Tuning an antibody against a gas vesicle protein

The starting design is an antibody Fv modelled against a gas vesicle protein from Streptomycetaceae. All structures and binding outcomes here are computed; none has been measured.

Target: MHDPASPTPNSSEPTSTVSYGVAFETVGRVIAWYSREILAERRSPAPDTARMEQLIAEHRECMQDQARLEEAGGEEMAQLNARYAARLEELGSPGA

Starting design: VH: QVQLVQSGAEVKKPGSSVKVSCKASGGRLSYYALSWVRQAPGQGLEWMGGIIVRSGTTNYAQKFQGRVTITADESTSTAYMELSSLRSEDTAVYYCARATGFSDSNPFMGVWGQGTMVTVSS VL: QSVLTQPPSVSGAPGQRVTISCTGGNSNIGAGDFVHWYQQLPGAAPKLLIYGDITRASGVPDRFSGSQSGTSASLAITGLQADDEADYYCQSSDSSSSLLFFGGGTQLTVL

Predicted complex (target, then binder):
């Protein structure tokens, strides 16, 4: 039986591996944040067009990154996860 | 790279049931929603319902509530749609489609199966 | 009854521009928050064309573009080609539920 339900990567690089599911969910949480912000901006009585365009562009980039996970190797998967985990911390921090 | 392959065409009598399968290859269904969409001859696309594969959580369009059952088997990457009490107006092509999961509040269907023709006639 | 309203048909000449509208249904559904577009060529399964109002799916040429304003969305096709002759569907969802909605579809004829 595995140690805790993490995927076991190639043993030659034990410290940088992340499962597909973990990376998918990490990116997905950032996507959800952008979706909520875009919706909130659209519902504003006076939407800020420049802000909304920026949010849409960043949301699109996140969606594209999540789709890339289907073909990503372990290194790219770990890099995307780390980047998006950091982004999620930034978005969830007070005063962000 | 992910492909959805559906079971073959079926001819059914009124009052019976049909169960259509949808298997993912070259990719995964886990962490995704899978939708079933039908199209009667000469008509538009009609969403029937969907399932979050990992949790088994389902939602059905009101029109099909009580007649449709959507299930999934994560271990085989296969989803199923069963439609009961078939009528002639259920004659349609039935598509499965992989949608983004619940982390996206406005899901879209990026990968579609080839469709399964179900004909209901006496 | 469709929540999203599309014109039943549009037409255009080769090389021209057409637009296809998608208007949210009754007055308070979030149908216009994000709209996705699908192309269905004759005899084929639908194919994702545009998602998130404006983002082209992989392999979709830039002569296809999407836009959104209020509770309506629009698909624009420039440089019309015979191969663009297809049915086009918009799709959205209610952000407070898991229900999805397709528009009634628009048949594009290239004359």
């Amino acid at each position: 039986m595995h140690d805790p339900a993490s995927p076991t990567p190639n043993s030659s690089e034990p410290t940088s591996t992340v499962s597909y599911g973990v990376a998918f969910e990490t990116v997905g949480r950032v996507i959800a944040w952008y979706s909520r912000e875009i919706l909130a901006e659209r519902r504003s009585p006076a939407p800020d067009t420049a802000r909304m365009e920026q949010l849409i562009a960043e949301h699109r980039e996140c969606m594209q990154d999540q789709a890339r996970l289907e073909e990503a190797g372990g290194e790219e998967m770990a890099q995307l996860n780390a980047r998006y985990a950091a982004r999620l911390e930034e978005l969830g921090s007070p005063g962000a | 790279q992910v492909q959805l392959v559906q079971s073959g065409a079926e001819v059914k009598k009124p009052g019976s049931s049909v169960k259509v399968s949808c298997k993912a290859s070259g990719g995964r269904l886990s962490y995704y929603a899978l939708s079933w969409v039908r199209q009667a001859p000469g008509q538009g696309l009609e969403w029937m319902g969907g399932i979050i594969v990992r949790s088994g959580t389902t939602n059905y369009a009101q029109k099909f509530q009580g007649r449709v059952t959507i299930t999934a088997d994560e271990s085989t990457s296969t989803a199923y749609m069963e439609l009961s009490s078939l009528r002639s107006e259920d004659t349609a092509v039935y598509y499965c489609a992989r949608a983004t999961g619940f982390s996206d509040s406005n899901p879209f269907m990026g990968v579609w199966g080839q469709g399964t023709m179900v004909t209901v006639s006496s | 009854q469709s929540v999203l309203t599309q014109p039943p048909s549009v037409s255009g000449a080769p090389g021209q521009r057409v637009t296809i509208s998608c208007t949210g249904g009754n007055s308070n559904i979030g149908a216009g928050d994000f709209v996705h577009w699908y192309q269905q060529l004759p005899g084929a399964a639908p194919k994702l064309l545009i998602y998130g109002d404006i983002t082209r799916a992989s392999g979709v040429p830039d002569r296809f573009s999407g836009s959104q304003s209020g509770t309506s969305a629009s698909l624009a096709i420039t440089g019309l080609q015979a191969d663009d002759e297809a049915d086009y569907y918009c799709q959205s969802s209610d952000s407070s539920s898991s229900l999805l909605f397709f528009g009634g579809g628009t048949q594009l004829t290239v004359l």

Numbering is sequential along each chain. Heavy-chain Arg28, Tyr31 and Tyr32 gather around target Tyr20, while heavy-chain Arg54 and Arg98 form salt bridges with target Glu25 and Glu70. Heavy-chain Phe108 and light-chain Tyr51 share target Met63, and light-chain Asp53 pairs with target Arg42. Each trial is compared with the parent, the best design so far.

Trial 1. Heavy-chain Tyr31 in CDR-H1 lies against target Tyr20, Gly21, Phe24 and Glu25. What does Tyr31→Arg do?

Result: The modelled interface deteriorates, and the antibody cannot be placed reliably. Arginine could in principle pair with Glu25, but probably replaces a flat ring poorly on this aromatic patch.

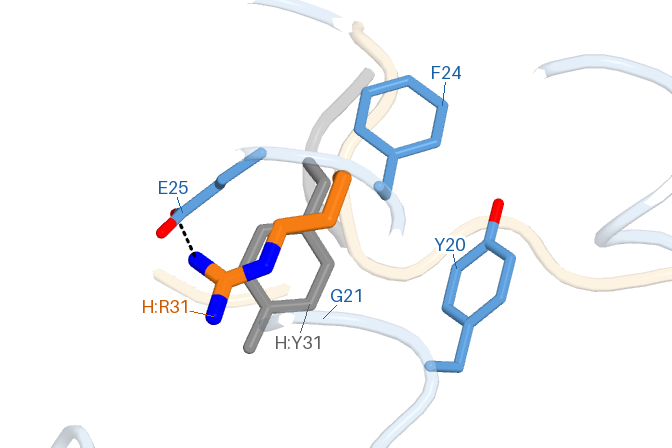
Heavy-chain Tyr31→Arg beside target Tyr20, Gly21, Phe24 and Glu25, with the old side chain gray, the new one orange and target residues blue. Here and below, any dashes link polar atoms that lie close in one sampled model; the description keeps to bonds found in a majority of the models.

Trial 2. Light-chain Phe34 in CDR-L1 touches target Ser35 and Ile38, and framework Tyr51 touches target Met63. How does light-chain Phe34→Thr + Tyr51→Asn fare?

Result: The pair underperforms in silico, leaving the pose uncertain. Small polar side chains likely cover Ile38 and Met63 less well than rings, though neither mutation can be singled out.

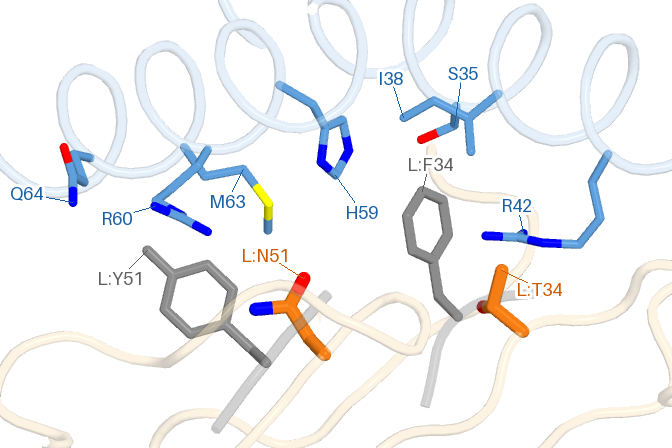
Light-chain Phe34→Thr + Tyr51→Asn near target Ser35, Ile38 and Met63.

Trial 3. Heavy-chain Ser103 in CDR-H3 grazes target Gly28, Arg29 and Ala32, while light-chain Phe34 meets Ser35 and Ile38. What about heavy-chain Ser103→Asp + light-chain Phe34→Leu?

Result: The combination is computed to be unfavorable. No dependable pose emerges to show whether the added charge or the missing ring is responsible.

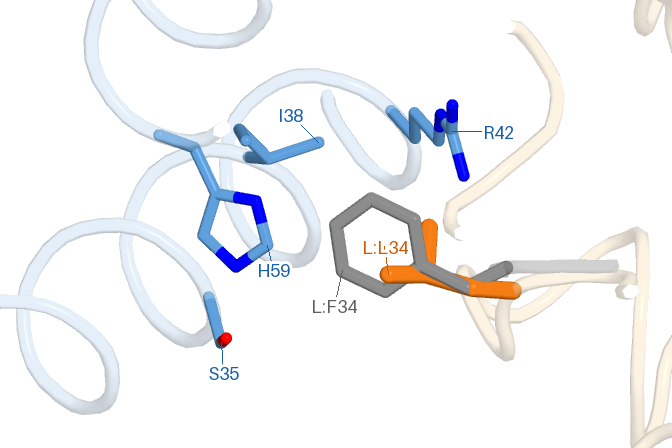
Light-chain Phe34→Leu, laid onto the parent's pose, near target Ser35 and Ile38.

Trial 4. Heavy-chain Arg54 in CDR-H2 pairs with target Glu25, and light-chain Gly32 in CDR-L1 brushes target Arg42. What follows from heavy-chain Arg54→Leu + light-chain Gly32→Arg?

Result: Predicted binding is about unchanged, so the parent stays. Leu54 finds no lasting partner, while Arg32 forms a salt bridge with target Glu53 and touches Ile56. One bridge may offset the other.

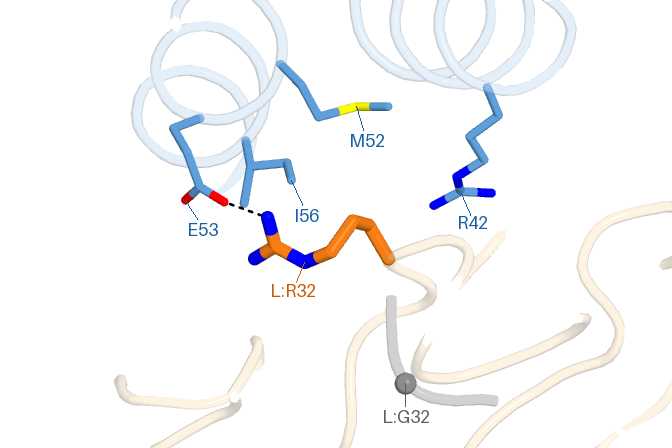
Light-chain Gly32→Arg, with the parent laid onto the new pose, near target Arg42, Glu53 and Ile56.

Trial 5. Heavy-chain Tyr31 covers target Tyr20, Gly21, Phe24 and Glu25. How does Tyr31→Thr compare?

Result: The modelled interaction gets weaker, and the placement becomes doubtful. Threonine retains a hydroxyl but is probably too short to cover what the ring did.

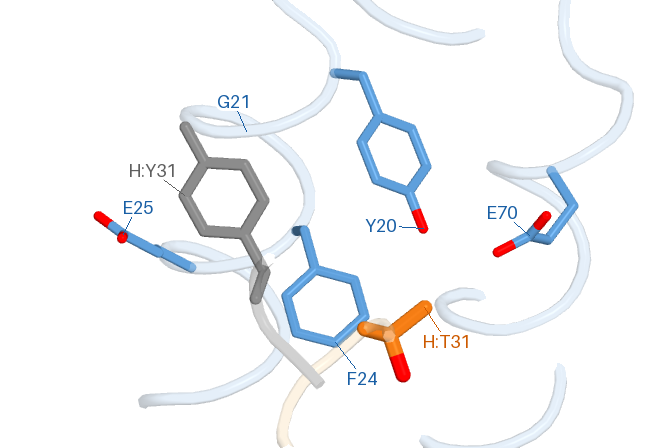
Heavy-chain Tyr31→Thr, laid onto the parent's pose, beside target Tyr20 and Phe24.

Trial 6. Heavy-chain Arg98 in CDR-H3 pairs with target Glu70, and light-chain Asp33 in CDR-L1 skims target Leu39 and Arg42. What happens with heavy-chain Arg98→Glu + light-chain Asp33→Arg?

Result: This is predicted to diminish binding, with no trustworthy pose. Each reversal would put like charges near each other, so either or both may cause repulsion.

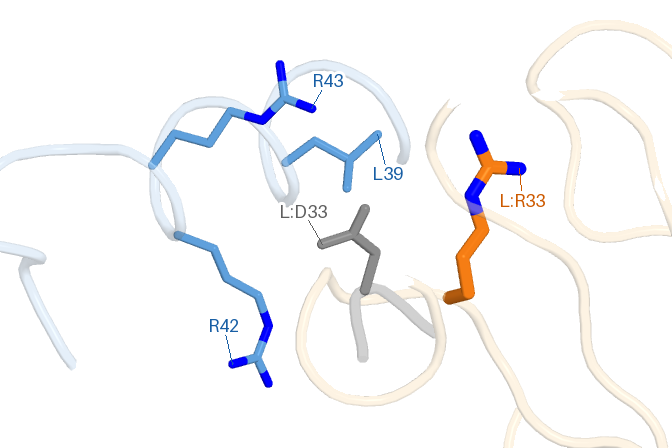
Light-chain Asp33→Arg near target Leu39, Arg42 and Arg43.

Trial 7. Heavy-chain Tyr31 sits on the target's Tyr20 and Phe24 patch, and light-chain Tyr51 on Met63. What does heavy-chain Tyr31→Phe + light-chain Tyr51→Val do?

Result: The variant roughly matches the parent in silico and is not kept. Phe31 retains Tyr20, Gly21 and Phe24 but not Glu25, and Val51 still reaches Met63. The pose shifts, adding a backbone hydrogen bond between light-chain Ile54 and target Arg60. Both hydroxyls seem dispensable in this combination.

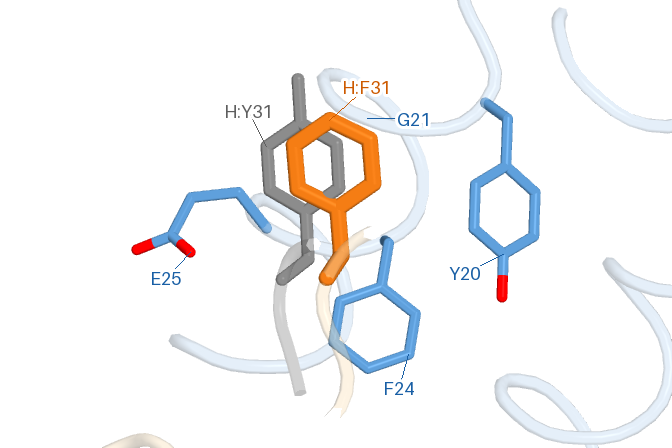
Heavy-chain Tyr31→Phe beside target Tyr20, Gly21, Phe24 and Glu25.

Trial 8. Heavy-chain Arg28 in CDR-H1 rests on target Tyr20, and light-chain Gly32 only brushes Arg42. How does heavy-chain Arg28→Tyr + light-chain Gly32→Glu fare?

Result: The modelled interface improves, and this becomes the parent. Tyr28 touches Tyr20 and Glu70 and forms a backbone hydrogen bond with Glu70, which loses its bond to heavy-chain Tyr32. Light-chain Glu32 forms a salt bridge with target Arg43, and light-chain Gly30 gains a backbone hydrogen bond with Arg42. A ring at the aromatic patch and an acid near the arginines both plausibly help, but their effects cannot be separated.

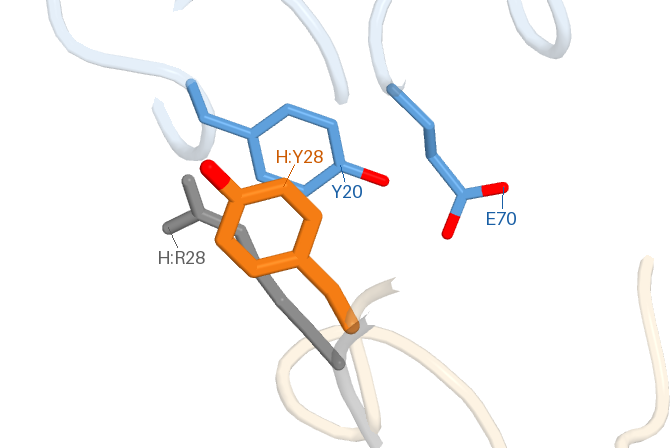
Heavy-chain Arg28→Tyr beside target Tyr20 and Glu70.

Trial 9. Heavy-chain Ile52 in CDR-H2 has no regular contact with the target. What does Ile52→Phe do?

Result: It is predicted to boost binding and is carried forward. Phe52 reaches target Met1, His2 and Asp3, and heavy-chain Phe102 gains contact with target His59. The larger side chain may add useful surface, though chain ends are often mobile.

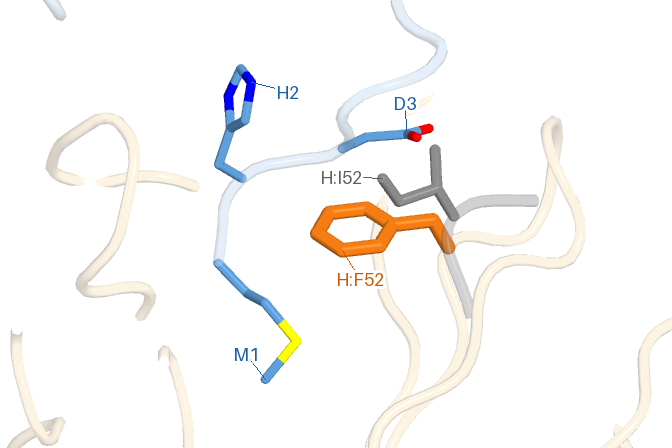
Heavy-chain Ile52→Phe beside target Met1, His2 and Asp3.

Trial 10. Heavy-chain Tyr32 hydrogen-bonds to target Tyr20 and touches Phe24, while Phe52 meets the target's N-terminus. What about heavy-chain Tyr32→Trp + Phe52→Ile?

Result: The pair underperforms in silico. Trp32 preserves the tyrosine's contacts, but Ile52 lets go of the N-terminus, the pose moves, and heavy-chain Phe102 stops resting on His59. Undoing the previous mutation could explain this, so tryptophan's own effect is unclear.

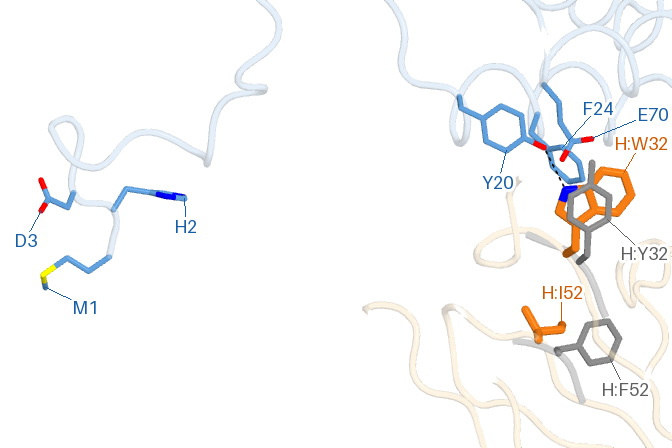
Heavy-chain Tyr32→Trp + Phe52→Ile with target Met1, His2, Asp3, Tyr20 and Phe24.

Trial 11. Light-chain Thr55 in CDR-L2 leans against target Arg60. What follows from Thr55→Asn?

Result: The modelled interaction gets much stronger, making this the new parent. Asn55 hydrogen-bonds to Arg60. Its amide oxygen reaches farther than threonine's hydroxyl and probably makes a better-placed acceptor for arginine.

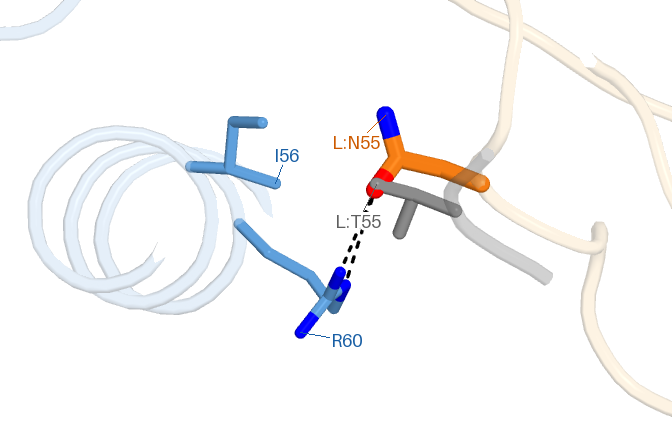
Light-chain Thr55→Asn near target Ile56 and Arg60.

Trial 12. Heavy-chain Phe102 in CDR-H3 touches target His59 and Met63 and has a backbone hydrogen bond with His59. How does Phe102→Tyr compare?

Result: The mutation is computed to be unfavorable. Tyr102 keeps its His59 contacts and adds a hydrogen bond there, but loses Met63. The nonpolar contact seems worth more than the extra bond.

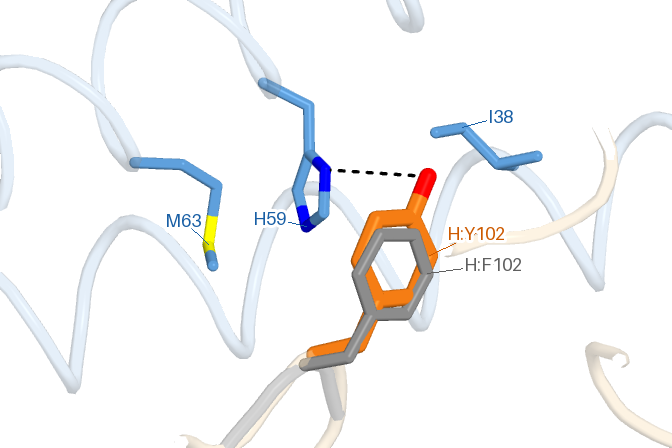
Heavy-chain Phe102→Tyr among target Ile38, His59 and Met63.

Trial 13. Heavy-chain Pro107 in CDR-H3 makes no consistent target contact. What does Pro107→Tyr do?

Result: Predicted binding hardly moves, and the parent stays. Tyr107 also finds no stable partner, so its bulk apparently goes unused.

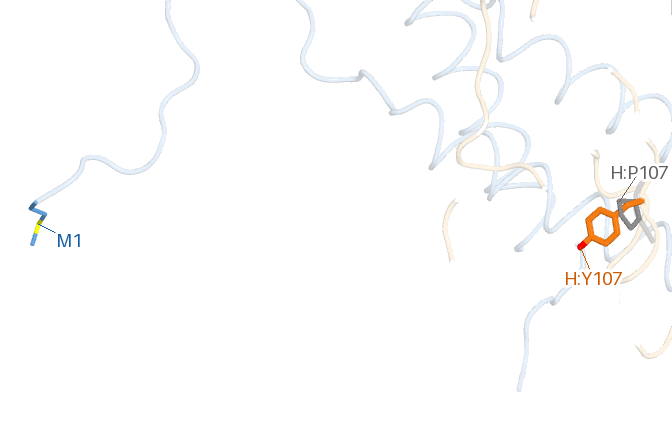
Heavy-chain Pro107→Tyr with target Met1.

Trial 14. Heavy-chain Ser103 now grazes target Ser35. What happens with Ser103→Asp alone?

Result: The modelled interface deteriorates sharply. Asp103 settles against Ser35, but neighboring heavy-chain Asp104 loses its salt bridge with target Arg36. Adjacent acids may repel each other and disturb the loop, which could also have contributed in trial 3.

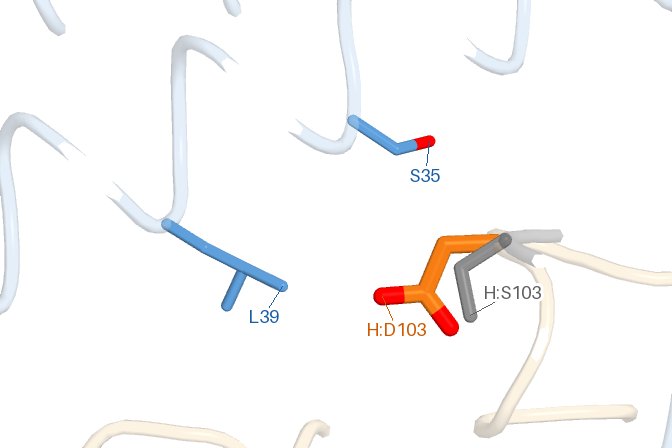
Heavy-chain Ser103→Asp near target Ser35 and Leu39.

Trial 15. Heavy-chain Asp104 in CDR-H3 pairs with target Arg36. How does Asp104→Gly fare?

Result: It is predicted to diminish binding greatly. The bridge disappears and the pose shifts. Heavy-chain Phe102 leaves target His59 and touches Ile31, light-chain Gly30 loses its bond with Arg42, and light-chain Arg56 approaches the like-charged target Arg60. Heavy-chain Tyr32 regains its bond to Glu70, evidently without compensating. Together with trial 14, this suggests the Arg36 bridge anchors the loop.

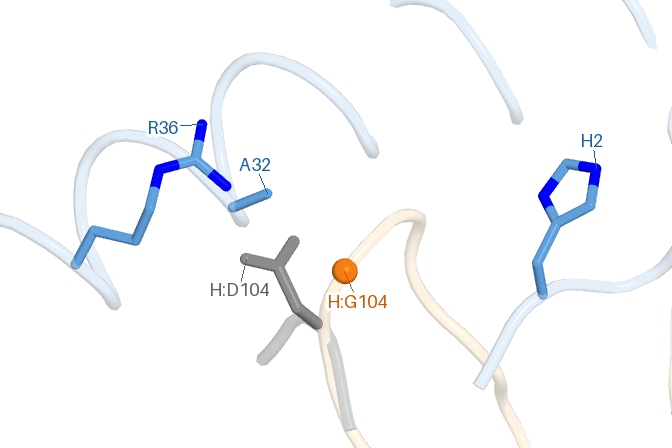
Heavy-chain Asp104→Gly near target Ala32 and Arg36.

Trial 16. Heavy-chain Tyr31 now rests on target Tyr20, Gly21 and Phe24. What about Tyr31→Glu?

Result: The modelled interaction gets weaker. Glu31 touches the same residues, so contacts alone do not explain it. A carboxylate probably suits this patch less than a ring, especially with target Glu25 nearby.

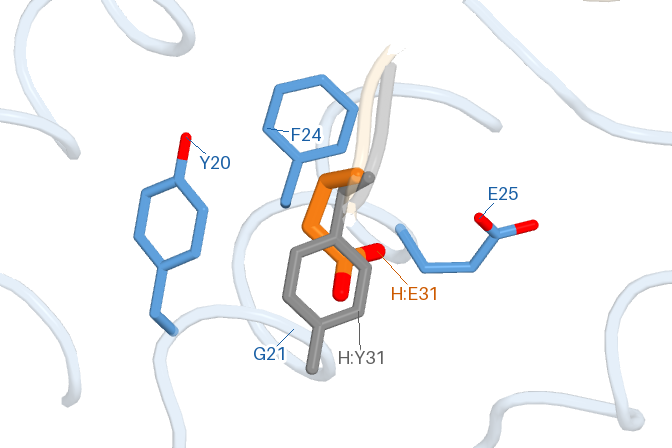
Heavy-chain Tyr31→Glu beside target Tyr20, Gly21, Phe24 and Glu25.

The best design comes from trial 11 and far outperforms the start in silico, with a confidently predicted interface. It carries heavy-chain Arg28→Tyr + Ile52→Phe and light-chain Gly32→Glu + Thr55→Asn.

Final design: VH: QVQLVQSGAEVKKPGSSVKVSCKASGGYLSYYALSWVRQAPGQGLEWMGGIFVRSGTTNYAQKFQGRVTITADESTSTAYMELSSLRSEDTAVYYCARATGFSDSNPFMGVWGQGTMVTVSS VL: QSVLTQPPSVSGAPGQRVTISCTGGNSNIGAEDFVHWYQQLPGAAPKLLIYGDINRASGVPDRFSGSQSGTSASLAITGLQADDEADYYCQSSDSSSSLLFFGGGTQLTVL

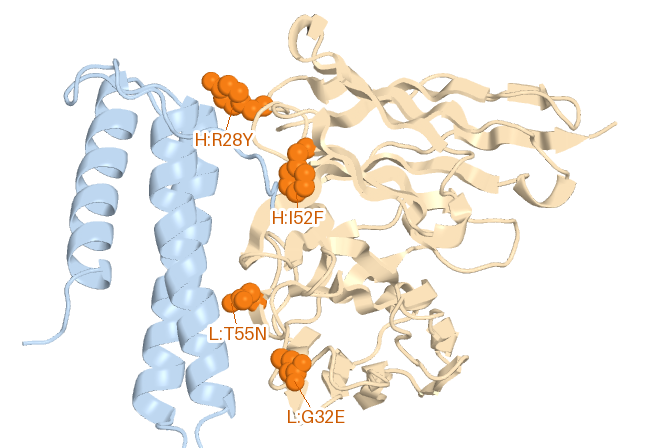
The whole final complex, with the target pale blue, the antibody pale orange and side chains that differ from the start as orange spheres.

On this largely helical site, the predictions favor aromatic side chains at heavy-chain 28, 31 and 32 around target Tyr20 and Phe24. Heavy-chain Phe102 and Phe108 cover Met63, light-chain Phe34 meets Ile38, Leu39 and Arg42, and light-chain Ile54 meets Ile56. Heavy-chain Phe52 and light-chain Glu32 are retained, though their early contacts are not among those of the final model.

The target's charges call for well-placed partners: heavy-chain Asp104 for Arg36, light-chain Asp53 for Arg42, heavy-chain Arg98 for Glu70, and a hydrogen-bonding asparagine at light-chain 55 for Arg60. The CDR-L1 backbone also bonds with Arg42 and Arg43.

The predictions argue against charged or small side chains at heavy-chain 31, a hydroxyl on the ring at 102, an acid at 103 and removal of Asp104. Replacing light-chain Phe34 and reversing paired charges also look risky, though these were tried only in combinations.